# Antibody Fv variants against a glutaredoxin domain-containing protein

Target, a glutaredoxin domain-containing protein from Magnoliopsida: MADRLAKLSAEKAVVIFTMSQCSMSHTVASLFSDLGVCAAVHELDKDPWGRDMERELARRLGRSPPVPAVFIGGKLIGSTDRVMSLHLSGKLVPMLKGAGAMWL

Starting Fv, numbered sequentially along each chain: VH: QVQLVQSGAEVKKPGASVKVSCKASGYTFTNYYMHWVRQAPGQGLEWIGYIFPLYGITYYNQKFKNRVTMTRDTSTSTAYMELSRLRSEDTAVYYCARQIPRPSEGDEEYIIWGQGTTLTVSS VL: DIQMTQSPSSLSASVGDRVTITCKASQSDYDDDDNDLNWYQQKPGKAPKLLIYAASYLQSGVPSRFSGSGSGTDFTLTISPVQAEDFATYYCQQIYDLPYTFGAGTKLELK

Co-folded model of the target and the binder:
Amino acid sequence: MADRLAKLSAEKAVVIFTMSQCSMSHTVASLFSDLGVCAAVHELDKDPWGRDMERELARRLGRSPPVPAVFIGGKLIGSTDRVMSLHLSGKLVPMLKGAGAMWL
Amino acid sequence: QVQLVQSGAEVKKPGASVKVSCKASGYTFTNYYMHWVRQAPGQGLEWIGYIFPLYGITYYNQKFKNRVTMTRDTSTSTAYMELSRLRSEDTAVYYCARQIPRPSEGDEEYIIWGQGTTLTVSS
Amino acid sequence: DIQMTQSPSSLSASVGDRVTITCKASQSDYDDDDNDLNWYQQKPGKAPKLLIYAASYLQSGVPSRFSGSGSGTDFTLTISPVQAEDFATYYCQQIYDLPYTFGAGTKLELK
């Protein structure tokens, strides 16, 4: 279970864990797309191990539900409010470049 | 050339609602955050929240969460803030402010403010 | 929430003086090298005007007699030399943790 979460979270420069009915995950993915980054989107409710992964993400984020949960460069960044805060402060693009997600 | 022009002064009774507008020009409205800030007479500045107009994503200061709604109309480049269940303590000047990402270089103005909208809440 | 303690609440100065205003945050943005702290000037009946961003960067069009310094929790705005148009109220604001918060303000008055 921990190995599966670690593997999926590192599969691309940006990975979003979500539920299939989570509209905010579409919005977050659109933000990355507008920045030129194609995020991998993983729907926990469609994964046999999804409940275990959801529980672990909730533990790490200190919230339930933990989605959308966003990883950049294999590191858990947070949910929508953290991503938007990083974008607003101008820190998101440098973080994406450091993860190899976009060109200079 | 960036301008934020706010709607005119409002006088309201306790329990009513107010909707303040902020019309943007001189930049791409949808690309940048719009904040709302208020200032009671003789007092300091208080941050209310933001909206990101492209997606309509909002964040509200918990103090106002159940009474404030921020919206926008992208076709008119206008942001709105509605405050409900008004109290006398809501008497203040309400400002919109546009924030771009922090400049790394260049001369673009990081934060630009509207002229303010005075709200008076009295019996 | 992060509280911003600004001091002094007011001060008097003459044109030509050096003035220092401080702002202390209850928590720092320790896990981030950025010091996302802004300084604003506000004159009566007017909207605030940004002077300094990221603790020390001068906004374009702001005179170089304004400077900002500090990191972590302790920040300073310096005006040297004070000019007649600088008599106003000054606010700090942190923008690294939601909700964003302002200091209570410092009124700079002509002696």
């Amino acid at each position: 279970m921990a190995d599966r979460l670690a593997k999926l979270s590192a599969e691309k420069a940006v990975v979003i864990f979500t539920m299939s009915q989570c509209s905010m995950s579409h919005t977050v993915a659109s933000l990355f797309s507008d920045l030129g980054v194609c995020a991998a989107v993983h729907e926990l409710d469609k994964d046999p191990w999804g409940r275990d992964m959801e529980r672990e993400l909730a533990r790490r984020l200190g919230r339930s539900p933990p989605v959308p949960a966003v990883f950049i460069g294999g590191k858990l960044i947070g949910s929508t409010d953290r991503v938007m805060s990083l974008h607003l402060s101008g820190k998101l693009v440098p973080m994406l470049k450091g993860a190899g997600a976009m060109w200079l | 050339q960036v301008q934020l022009v706010q709607s005119g002064a409002e006088v309201k009774k306790p329990g009513a609602s107010v909707k303040v507008s902020c019309k943007a020009s001189g930049y791409t409205f949808t690309n940048y955050y719009m904040h709302w800030v208020r200032q009671a007479p003789g007092q300091g500045l208080e941050w209310i929240g933001y909206i990101f107009p492209l997606y309509g994503i909002t964040y509200y200061n918990q103090k106002f969460k159940n009474r404030v709604t921020m919206t926008r109309d992208t076709s008119t480049s206008t942001a709105y803030m509605e405050l409900s269940r008004l109290r006398s303590e809501d008497t203040a000047v309400y400002y919109c402010a546009r924030q771009i990402p922090r400049p790394s270089e260049g001369d673009e103005e990081y934060i630009i403010w509207g002229q303010g909208t005075t709200l008076t809440v009295s019996s | 929430d992060i509280q911003m303690t600004q001091s002094p609440s007011s001060l008097s100065a003459s044109v030509g003086d050096r003035v220092t205003i401080t702002c202390k945050a209850s928590q720092s943005d320790y896990d981030d090298d950025d010091n996302d702290l802004n300084w604003y000037q506000q004159k009566p009946g007017k909207a605030p005007k940004l002077l300094i961003y990221a603790a020390s960067y001068l906004q374009s069009g702001v005179p170089s007699r304004f400077s900002g310094s500090g990191s972590g929790t302790d920040f300073t705005l310096t005006i040297s030399p004070v000019q007649a148009e600088d008599f106003a109220t000054y606010y700090c604001q942190q923008i690294y943790d939601l909700p964003y918060t302002f200091g209570a303000g410092t009124k700079l008055e002509l002696k």

All structures and binding outcomes here are computed predictions, not measurements.

## Contacts around target M84, H87 and L88

Trial 1 combines heavy-chain Y33H with light-chain Y100V. Heavy-chain Y33 lies against target M84, H87 and L88 and hydrogen-bonds to H87 and the M84 backbone, while light-chain Y100 rests on target L88. The pair is predicted to be severely damaging. No reliable bound structure emerges, possibly because the smaller side chains cannot cover this largely nonpolar patch.

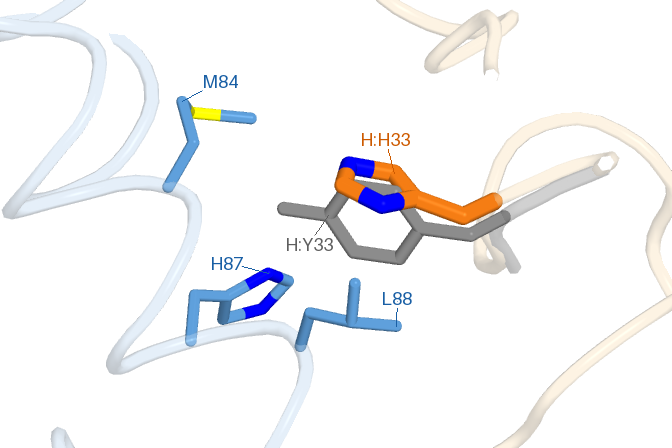
Heavy-chain Y33H is overlaid on the earlier pose, with the old side chain gray, the new one orange and target M84, H87 and L88 blue. These views use one predicted model apiece and draw its polar contacts as dashes; a bond that most other predictions lack is treated as absent in the text.

Trial 2 pairs heavy-chain Y33M, at the same patch, with light-chain D36Y, which replaces a salt-bridge partner of target K91. This is expected to hurt greatly, and the binding geometry is uncertain. Losing the tyrosine's hydrogen bonds or the aspartate's charge could be responsible. The starting design remains the running best.

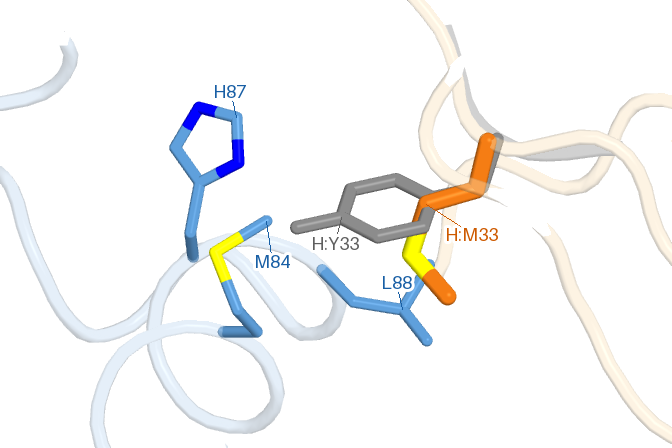
Heavy-chain Y33M is superimposed on the earlier pose beside target M84, H87 and L88.

In trial 3, heavy-chain R102G removes a CDR-H3 side chain that only grazes target S89 and G90. The mutation is predicted to be highly advantageous and enters the running best. The glycine forms a backbone-to-backbone hydrogen bond with target L88, and heavy-chain P101 settles against target H87, although heavy-chain H35 draws away from target L88. Glycine's small size and conformational freedom probably let the loop approach the end of the target helix.

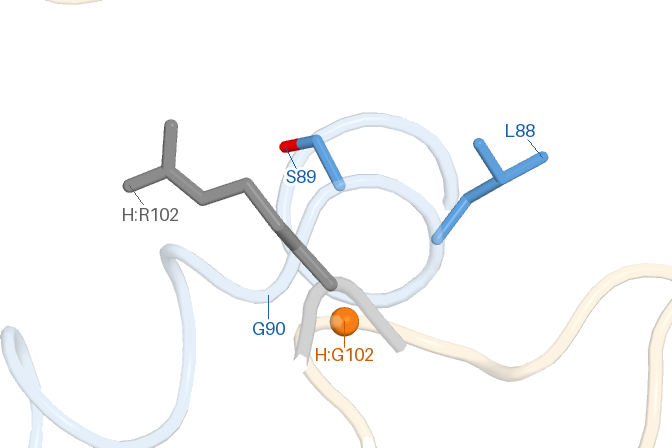
Heavy-chain R102G is shown with target L88, S89 and G90.

Trial 4 tests heavy-chain H35F, where the histidine now makes only marginal contact with target L88. The mutation is expected to hurt and is dropped. The phenylalanine presses against target L88 and heavy-chain I57 gains contact with target T80, but heavy-chain Y50 loses its packing against target L88. The larger ring may displace a neighbor that already serves the leucine well.

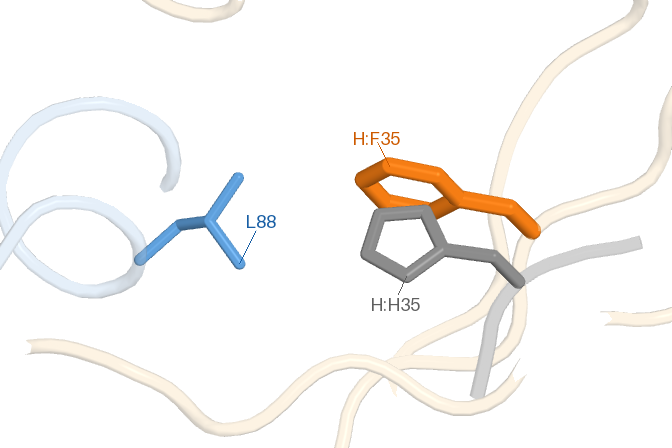
Heavy-chain H35F appears next to target L88.

## CDR-H2 and the base of CDR-H3

Trial 5 joins heavy-chain Y55W/I57L to light-chain Y100Q. Heavy-chain Y55 covers target T27, S30 and L31, with hydrogen bonds to D34 and the S30 and L31 backbones. Heavy-chain I57 contacts target M24, T27 and M84, and light-chain Y100 contacts target L88. The combination is predicted to be very damaging and yields no dependable pose. Altered shape in CDR-H2 and a missing ring beside target L88 are both plausible causes.

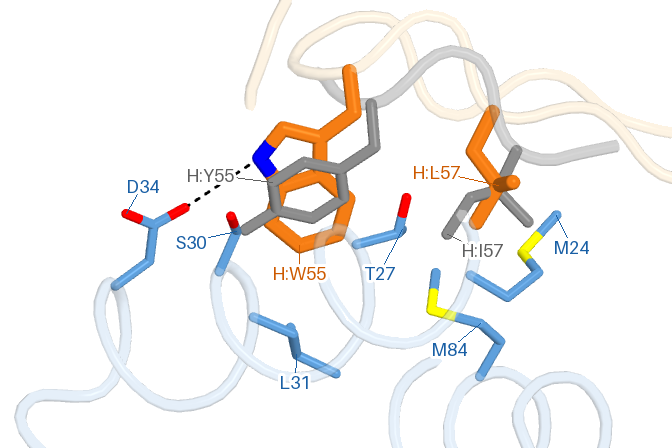
Heavy-chain Y55W/I57L is shown with target M24, T27, S30, L31, D34 and M84.

Heavy-chain Q99W, in trial 6, replaces a glutamine that sits against target L88. It is expected to hurt badly. The tryptophan keeps that contact and heavy-chain H35 regains its own with the same leucine, so the contacts do not explain the result.

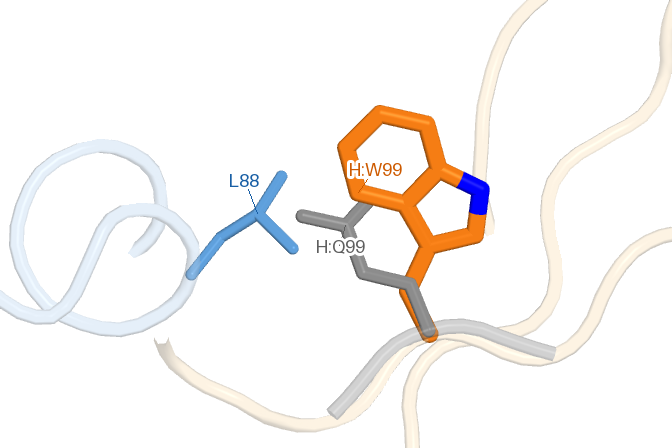
Heavy-chain Q99W is drawn beside target L88.

Trial 7 changes the same neighbor of target L88 through heavy-chain Q99I. This too is predicted to be severely damaging, and the Fv cannot be placed with confidence. Since neither an aromatic nor a branched aliphatic residue substitutes, the site may depend on glutamine's shape or polar amide.

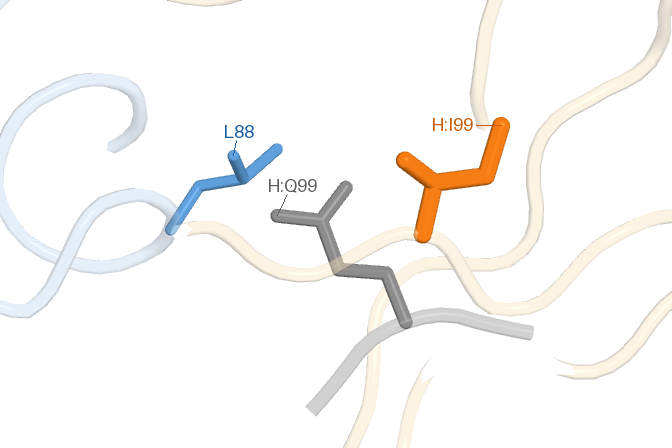
Heavy-chain Q99I is laid over the earlier pose near target L88.

Trial 8 introduces heavy-chain F52L/Y110F. F52 lies across target M84 and H87, whereas Y110 merely brushes target L88. The pair is expected to hurt greatly, with no trustworthy complex to inspect. Leucine may be a poor replacement for a flat ring against methionine and histidine, although the hydroxyl lost at heavy-chain position 110 could also matter.

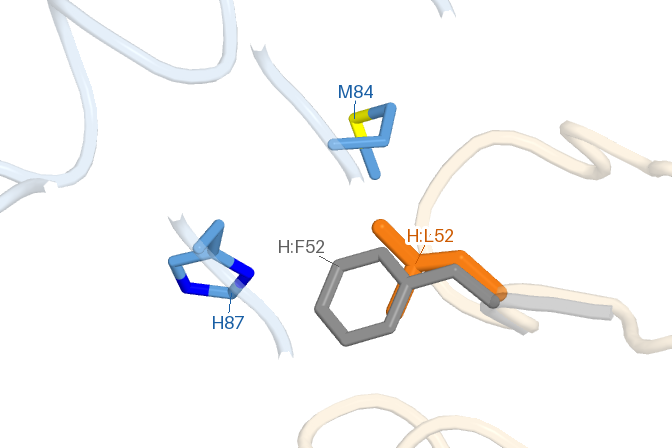
Heavy-chain F52L is overlaid on the earlier pose with target M84 and H87.

In trial 9, heavy-chain Q99M/I100M changes the glutamine resting on target L88 and an isoleucine that scarcely reaches it. The variant is predicted to be highly damaging and has no well-defined pose. This fits a need for the glutamine's amide, but neither mutation is isolated. The running best still carries only heavy-chain R102G.

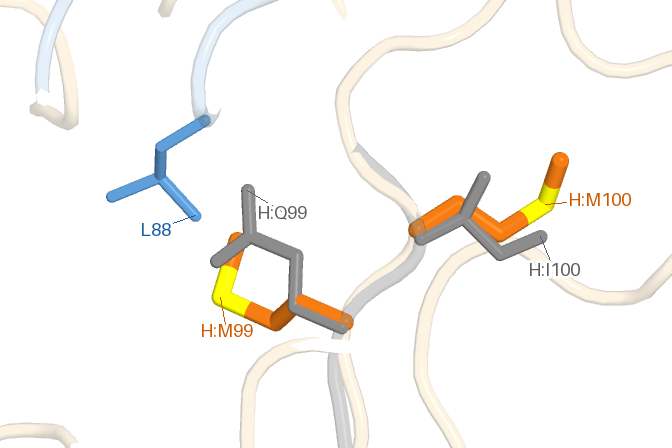
Heavy-chain Q99M/I100M is shown around target L88.

Trial 10 tests heavy-chain F52Y/P53T/Y55L. F52 contacts target M84 and H87, P53 has no persistent partner, and Y55 combines packing and hydrogen bonds across target T27, S30, L31 and D34. The set is expected to help and is carried forward. Heavy-chain Y52 keeps the phenylalanine's contacts and adds target L31, while heavy-chain T53 stays out of steady contact. Heavy-chain L55 retains the packing without the hydrogen bonds, and light-chain D34 stops packing against target K91. The wider reach of the new tyrosine, or a loop freed from proline, may outweigh these losses.

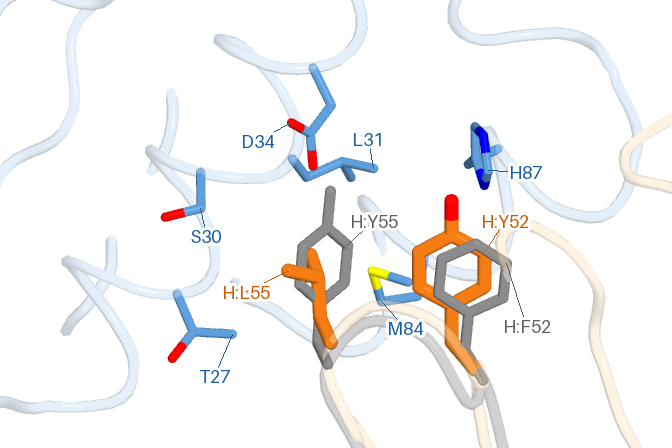
Heavy-chain F52Y/Y55L appears with target T27, S30, L31, D34, M84 and H87.

Trial 11 applies heavy-chain L55Y/I100P, replacing the leucine on target T27, S30 and L31 and the isoleucine at the fringe of target L88. Predicted to be advantageous, the variant becomes the running best. The tyrosine preserves the packing and hydrogen-bonds to target D34 and the S30 backbone, while the proline remains peripheral. Light-chain D34 gains a salt bridge to target K91, and heavy-chain Y52 gives up target L31. The added polar contacts and a stiffer CDR-H3 could each contribute.

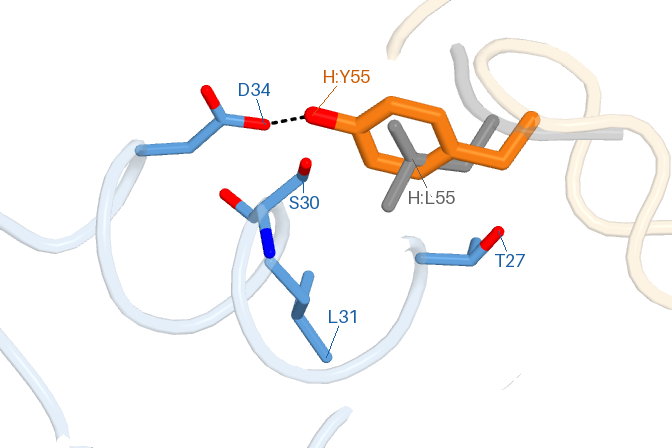
Heavy-chain L55Y is drawn against target T27, S30, L31 and D34.

Heavy-chain Y52I/P100M, in trial 12, replaces the ring on target M84 and H87 and the proline that skims target L88. The pair is expected to hurt severely, and its pose is unresolved. As in trial 8, an aliphatic residue occupies heavy-chain position 52, which suggests that the ring matters, although both trials include another mutation.

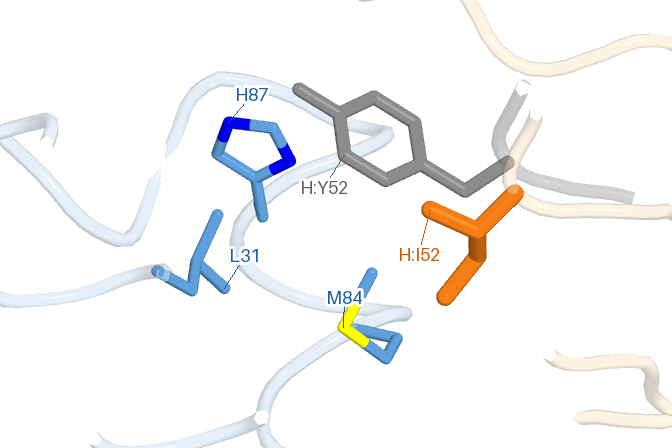
Heavy-chain Y52I is superimposed on the earlier pose near target L31, M84 and H87.

## The loops facing target L88 to K91

Trial 13 tests heavy-chain G102L at the glycine whose backbone bonds to that of target L88. The mutation is predicted to be very damaging. That hydrogen bond disappears, as does the packing of heavy-chain Y50 against target L88. The new leucine contacts target G90, and heavy-chain P101 forms a backbone hydrogen bond with the same residue. The side chain appears to push the loop into a less favorable register.

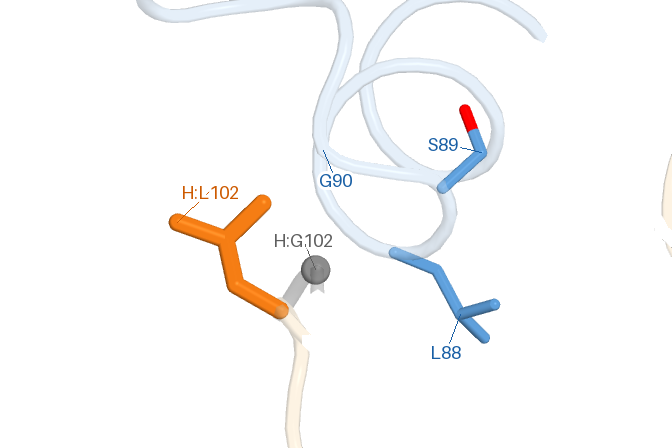
Heavy-chain G102L is shown with target L88, S89 and G90.

Trial 14 combines heavy-chain L54K/Y55L/G102R. L54 hardly reaches target D34, Y55 lies on target T27, S30 and L31 with hydrogen bonds to S30 and D34, and G102 bonds to the target L88 backbone. Together the mutations are expected to hurt greatly. The lysine gains a salt bridge to target D34, but the leucine keeps only target L31 and the arginine just grazes target L88 and G90. Heavy-chain P101 again bonds to the target G90 backbone. The new charge pair apparently cannot offset the losses.

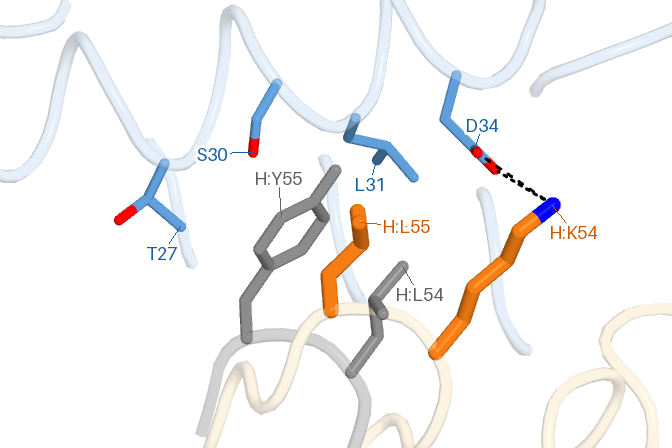
Heavy-chain L54K/Y55L appears beside target T27, S30, L31 and D34.

In trial 15, heavy-chain G102T puts a short polar side chain on the backbone partner of target L88. It is predicted to be strongly damaging. The threonine makes only glancing contact with target G90, and the bond to target L88 again gives way to one between heavy-chain P101 and target G90. Threonine, leucine and arginine all fare poorly here, so the absence of a side chain is probably what counts.

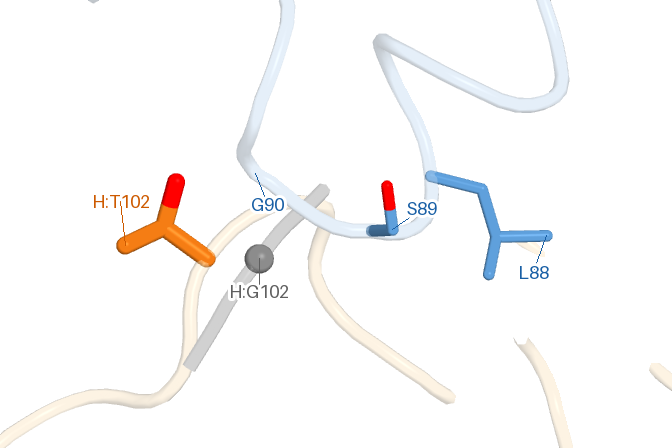
Heavy-chain G102T is drawn near target L88, S89 and G90.

Trial 16 pairs heavy-chain Y110N with light-chain D29W/I95A. The tyrosine and isoleucine lightly touch target L88, and the aspartate now only brushes target R82. The combination is expected to hurt and is not kept. None of the new residues holds a lasting target contact, although heavy-chain G102 gains a backbone hydrogen bond to target H87. The contacts explain little, but the replaced residues may help support the loops.

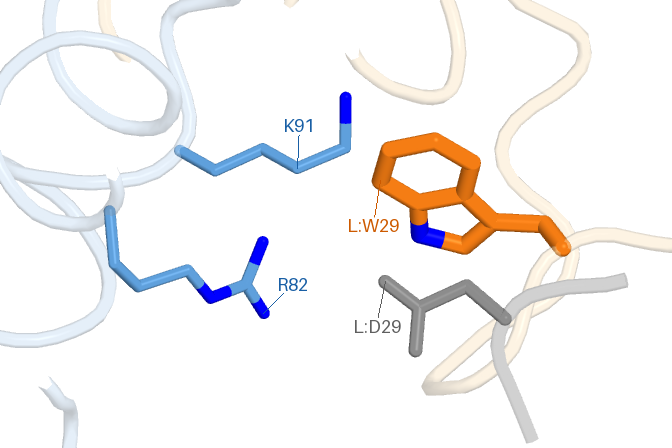
Light-chain D29W is shown with target R82 and K91.

## The interface as a whole

The overall best is the trial 11 design, which carries heavy-chain F52Y/P53T/I100P/R102G and an unchanged light chain. Its interface is modelled with confidence, and its mutations together are predicted to be highly advantageous relative to the start.

Final Fv: VH: QVQLVQSGAEVKKPGASVKVSCKASGYTFTNYYMHWVRQAPGQGLEWIGYIYTLYGITYYNQKFKNRVTMTRDTSTSTAYMELSRLRSEDTAVYYCARQPPGPSEGDEEYIIWGQGTTLTVSS VL: DIQMTQSPSSLSASVGDRVTITCKASQSDYDDDDNDLNWYQQKPGKAPKLLIYAASYLQSGVPSRFSGSGSGTDFTLTISPVQAEDFATYYCQQIYDLPYTFGAGTKLELK

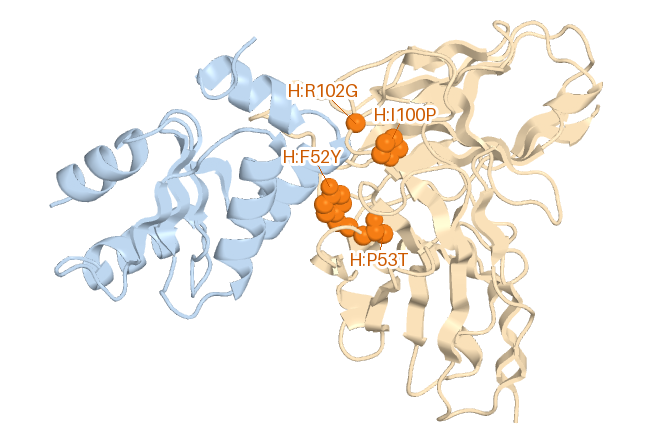
The whole final complex shows the target in pale blue and the Fv in pale orange, with side chains that differ from the start as orange spheres.

The predictions favor a binder that surrounds target L88 with heavy-chain Y33, Y50 and Q99 and light-chain Y100, and that reaches the leucine's backbone through glycine at heavy-chain position 102. Single mutations give the clearest support to that glycine and to the glutamine.

Target M84 and H87 appear to prefer aromatic partners, with a hydrogen-bonding tyrosine at heavy-chain position 33 and tyrosine or phenylalanine at 52. Along the target helix from M24 to D34, heavy-chain I57 supplies nonpolar packing and heavy-chain Y55 supplies both packing and hydrogen bonds. Acidic light-chain D34 and D36 complement target K91. These preferences rest on modelled contacts and combined mutations, so they are less certain.

The predictions argue against a side chain at heavy-chain position 102, a hydrophobic replacement at 99, phenylalanine at 35 and, more tentatively, loss of the tyrosine at 33 or the ring at 52. An extra hydrophobic contact or salt bridge is not expected to help when it comes with a disturbed fit around target L88.